Biochemist: The target is a thiosulfate sulfurtransferase from Chloroflexota: MLPRGAAFQLDAPRRRPDAAHRCAYDRPRRGARRDGEATMTTAQSELLTTTDWLADHLDGVGSEFALIDAGEAVAYRRAHIPGAVGLPHPYLKGREQTRLVMTAPEFESLAGRLGISNDTPVVIYDDNASLHAARVWWVFEHFGHRDVRVVDGGLNAWLDEGRPLTSAPARPEAATFEARVDRGAHCTVDELLAIVEAGPDAPDAPQIWDTRSDGEWDGSNDRGNDRAGHVPGAKHLEWLRLMQGPPSRRFRPLDEIRALIEGAGIDPEAATVTY

The starting design is a 94-residue minibinder: MRLRRIRVNIDDEDEEQPDVLIVITVNGGPNYKVMADRPKNRLIEVPKDRIVEGLRRIIREIPRDSNIGIFVMAPGGDEEEKRRLAERLRREFE

Where do they meet?

Structural biologist: The binder's strands and loops cover the target's helical residues V74, R78, L159 and D160, and its loop from G162 to S167. There, target L165 lies against binder L21, V23 and M35. All structures and binding effects here are computed predictions, not measurements. Each trial changes the best binder so far, which we call the reference.

Biochemist: What is your best estimate of how P75K affects binding?

Structural biologist: It weakens it greatly, by this estimate. Binder P75 sits in a loop against target L159 and D160, and the lysine variant has no reliable placement. Proline's compact, rigid ring probably matters more than any charge pairing with D160.

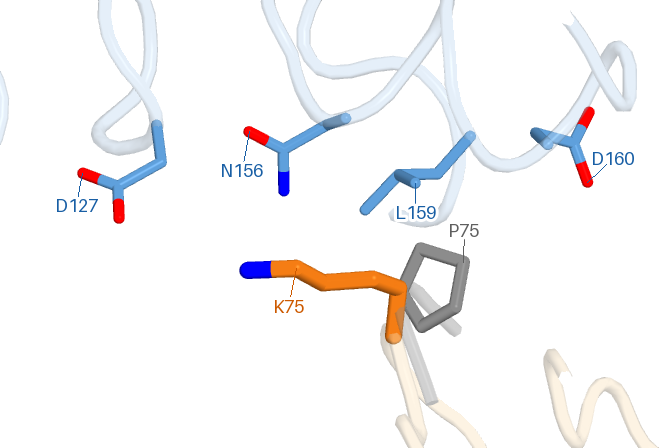
P75K, with the old side chain gray, the new one orange, and target D127, N156, L159 and D160 blue. These views use one predicted model apiece and draw its polar contacts as dashes; only those that persist from model to model count as bonds in the text.

Biochemist: Does L21E improve recognition of the target?

Structural biologist: No, predicted recognition is far worse. L21, on the binder's second strand, rests against target A79, L165 and T166. With glutamate, no dependable complex emerges, plausibly because burying a charge beside nonpolar side chains is costly.

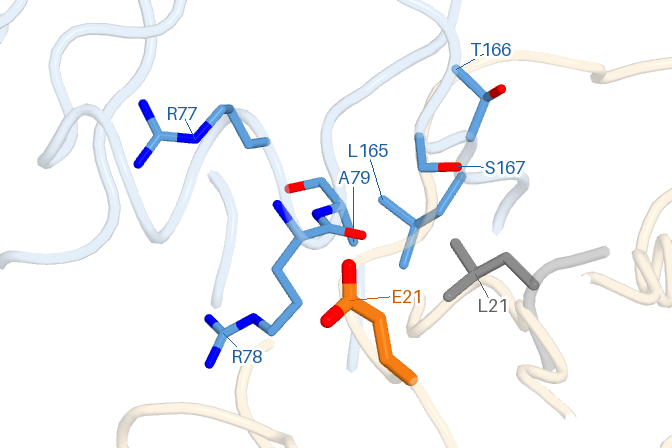
L21E laid onto the earlier design's pose, with target A79, L165 and T166.

Biochemist: Explain what K33R does to binding.

Structural biologist: It is predicted to impair it. K33, on the binder's third strand, hydrogen-bonds to the backbone of target D160. Arginine keeps the charge, yet the binder's position becomes uncertain, suggesting that the shape of the tip matters.

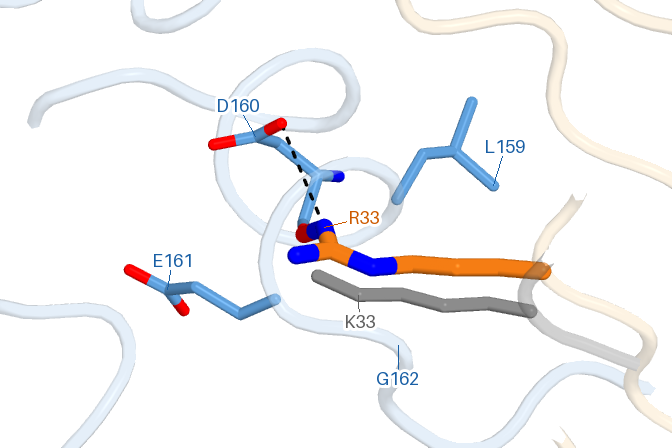
K33R with target L159, D160, E161 and G162.

Biochemist: Does D37S undermine what the reference already does well?

Structural biologist: Yes, modelled binding is weaker. Binder loop residue D37 only grazes target L165, T166 and S167, yet the serine variant cannot be placed with confidence. Such light contacts don't explain the loss.

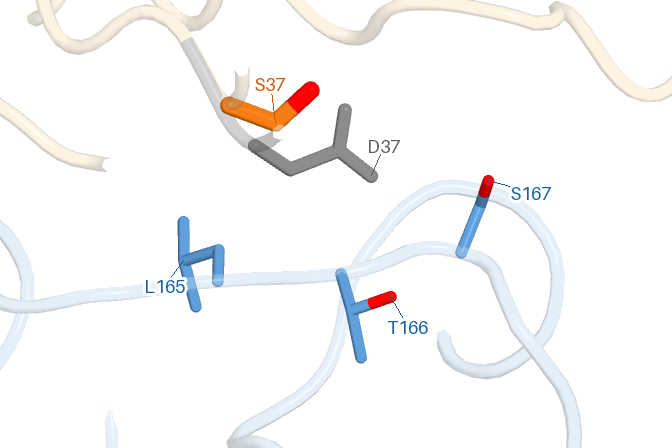
D37S with target L165, T166 and S167.

Biochemist: Would you estimate that D37R strengthens, weakens or preserves binding?

Structural biologist: Weakens it sharply, by this estimate. Again a marginal contact gives way to an uncertain complex. Since both a small neutral residue and a long positive one do worse, aspartate may support the binder's loop shape or supply a useful charge.

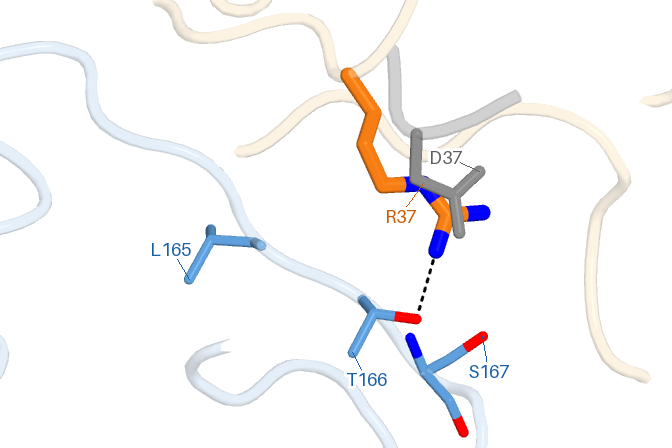
D37R with target L165, T166 and S167.

Biochemist: Does D12W confer better recognition?

Structural biologist: No, recognition is expected to worsen. D12, in a binder loop, lies against target V74, and the tryptophan variant finds no convincing arrangement. A nonpolar ring could suit valine, but this one may be too bulky.

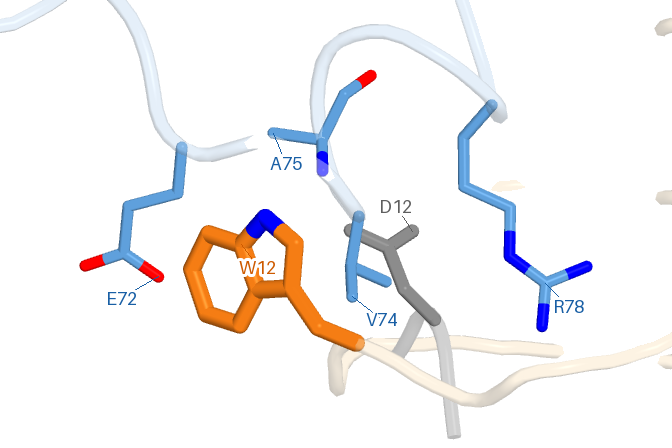
D12W with target E72, V74, A75 and R78.

Biochemist: What does P75Y do to binding?

Structural biologist: It severely impairs predicted binding. Proline's fit against target L159 and D160 has no trustworthy counterpart with tyrosine. Lysine and tyrosine differ chemically, but both add bulk and free the backbone, so either effect could be responsible.

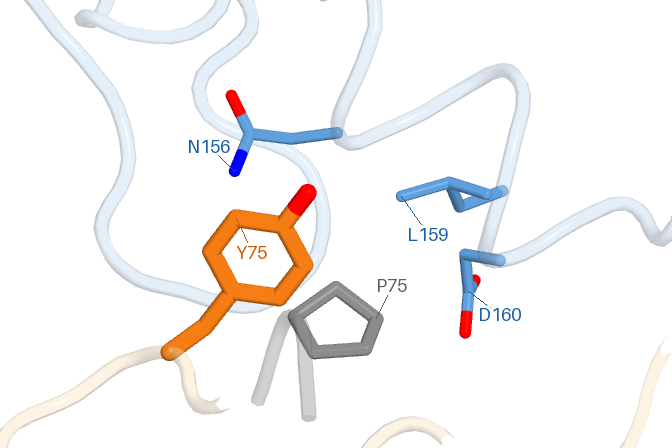
P75Y with target N156, L159 and D160.

Biochemist: Does R38Q undermine the reference?

Structural biologist: No, it keeps pace in the predictions. Binder loop residue R38 just brushes target A168, and glutamine makes no lasting contact, so little seems at stake. The starting design remains the reference.

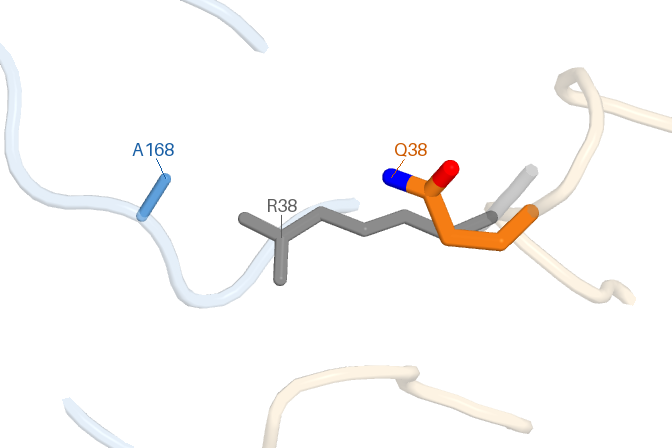
R38Q with target A168.

Biochemist: What is your estimate for M35F?

Structural biologist: Much weaker predicted binding. M35, on the binder's third strand, leans on target L165, while the phenylalanine variant lacks a credible bound position. Flexible methionine can probably mould around that leucine where a rigid ring cannot.

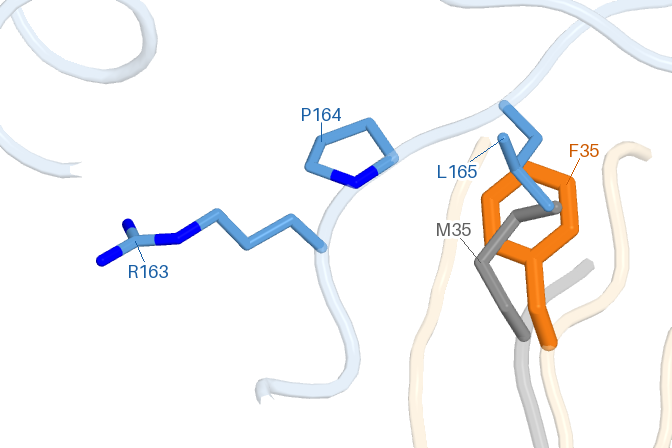
M35F with target R163, P164 and L165.

Biochemist: Does F71L improve recognition?

Structural biologist: Yes, predicted recognition improves. On the binder's fifth strand, both phenylalanine and leucine lie against target R78. The partner is unchanged, so the smaller leucine may simply fit better along arginine's hydrocarbon stem. F71L joins the reference.

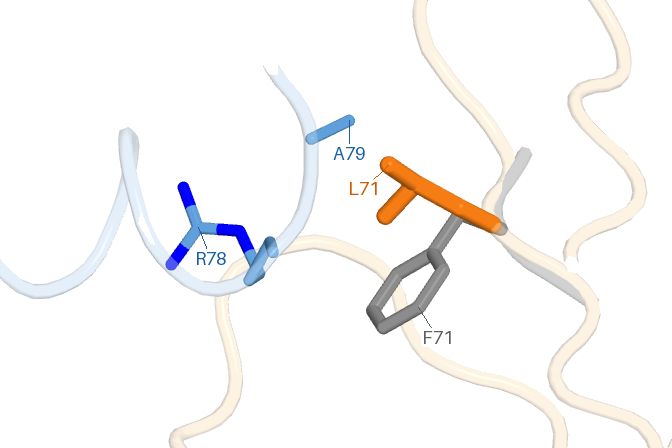
F71L with target R78 and A79.

Biochemist: Explain how E15Y affects binding.

Structural biologist: It enhances modelled binding. Glutamate in this binder loop has no consistent partner, whereas tyrosine settles against target R77 and R78. Binder D12 also gains a backbone hydrogen bond to target R78. Glutamate might look the natural match for arginines, but a broad ring offers them a surface to lie on, which may steady the loop. E15Y is carried forward.

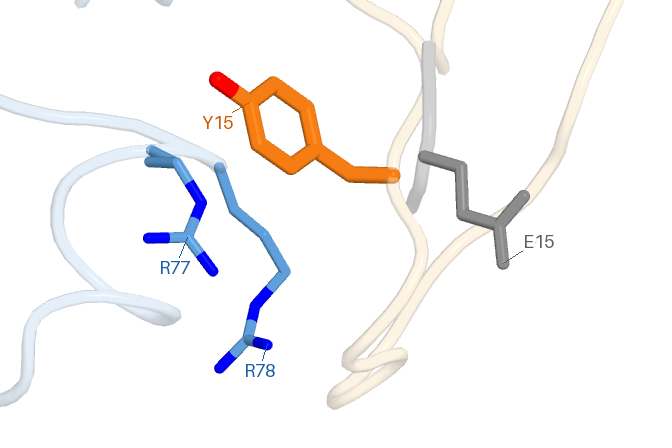
E15Y with target R77 and R78.

Biochemist: Does N27R undermine what the reference does well?

Structural biologist: Yes, predicted binding falls. Binder loop residue N27 lightly contacts target D160, and arginine forms a salt bridge with it. That contact alone doesn't explain the result; perhaps the bridge fails to repay the cost of immobilizing a long side chain and displacing water. The binder keeps N27.

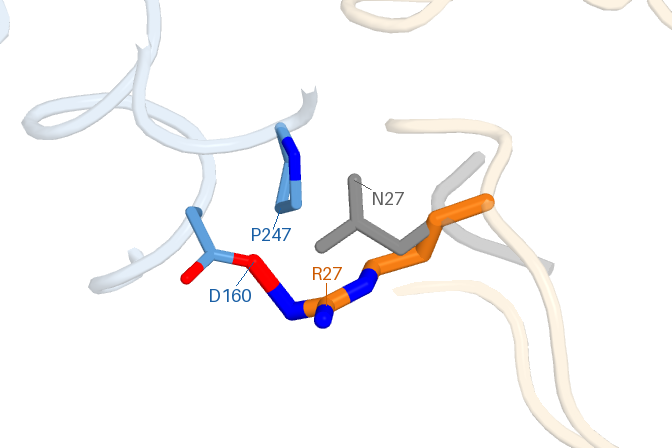
N27R with target D160 and P247.

Biochemist: Would L43T strengthen, weaken or preserve binding?

Structural biologist: Strengthen it, by this estimate. L43, on the binder's fourth strand, rests on target G162. Threonine keeps that contact and adds a hydrogen bond to the glycine's backbone, while binder K33 gains contact with target E161. Glycine leaves its backbone accessible, which probably suits a short hydroxyl-bearing neighbour. L43T enters the reference.

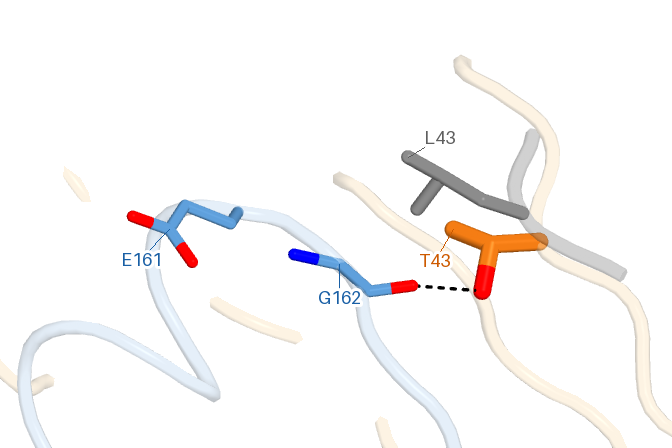
L43T with target E161 and G162.

Biochemist: Does G76E confer improved recognition?

Structural biologist: No, computed recognition is much worse. Binder loop residue G76 skims target P246 and P247, and the glutamate variant has no well-defined docking position. There may be no room for a charged side chain, or the loop may need glycine's backbone freedom.

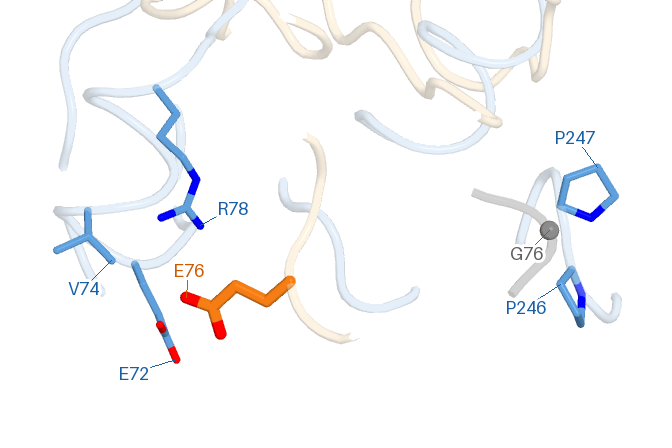
G76E laid onto the earlier design's pose, with target E72, V74, R78, P246 and P247.

Biochemist: What does N41T do to binding?

Structural biologist: It leaves predicted binding about the same. Binder loop residue N41 touches target P164 and hydrogen-bonds to the backbone of target L165. Threonine keeps the proline contact but loses the bond, while binder M35 gains contact with that proline. Loss and gain may cancel, and the reference keeps N41.

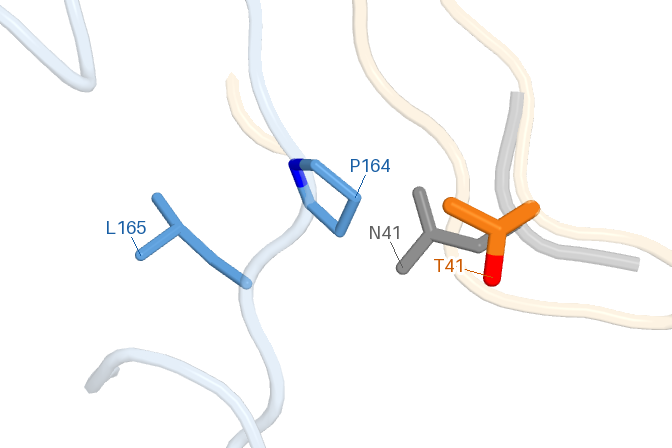
N41T with target P164 and L165.

Biochemist: Does Y15L undermine the reference?

Structural biologist: No, it is predicted to keep pace. Binder Y15 meets target R77 and R78, while leucine meets only R78. This suggests that covering R78 is what counts, and that an aromatic ring is optional. Tyrosine stays.

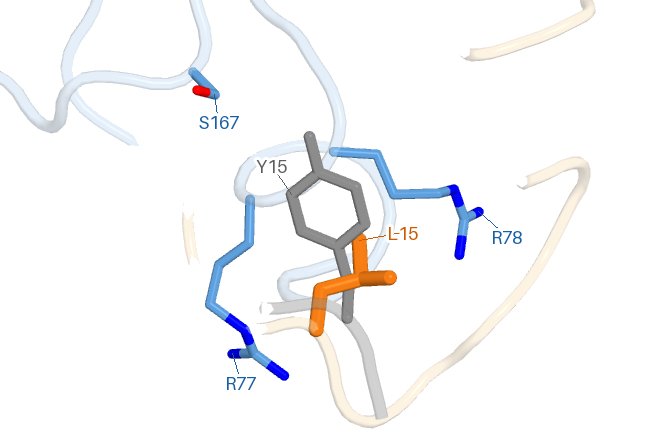
Y15L with target R77, R78 and S167.

Biochemist: Which design comes out best overall?

Structural biologist: The one carrying E15Y/L43T/F71L: MRLRRIRVNIDDEDYEQPDVLIVITVNGGPNYKVMADRPKNRTIEVPKDRIVEGLRRIIREIPRDSNIGILVMAPGGDEEEKRRLAERLRREFE

It is predicted to bind far better than the start, with a confidently modelled interface.

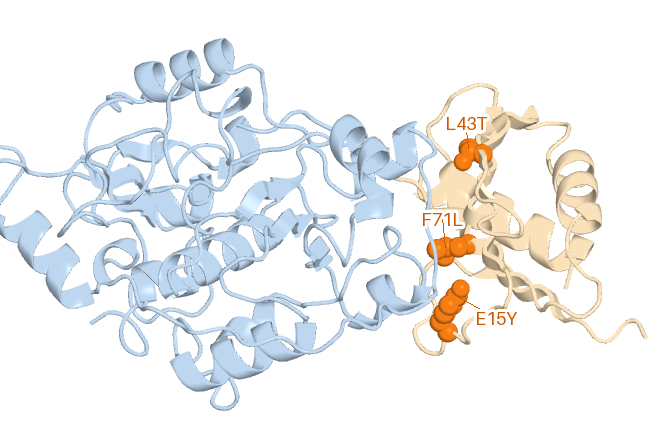
The whole final complex, with the target pale blue, the binder pale orange and the side chains of E15Y/L43T/F71L as orange spheres.

Biochemist: So what does this target want from a binder?

Structural biologist: The predictions favor nonpolar, nonaromatic side chains around its leucines: binder L21, V23 and M35 against target L165, and binder M73 and P75 against target L159. At target R78, they favor leucine over phenylalanine at binder position 71, and tyrosine or leucine at 15, alongside backbone hydrogen bonds from binder D11 and D12.

Accessible target backbone appears to want polar partners: binder K33 for target D160, binder T43 for target G162, and binder N41 for target L165, although threonine does about as well at 41 without that bond.

The predictions also favor keeping the binder's D37, P75 and G76. They argue against glutamate at binder position 21, bulky rings at 12 or 35, and adding lysine at 75 or arginine at 27 or 33 merely because the target's D160 is nearby.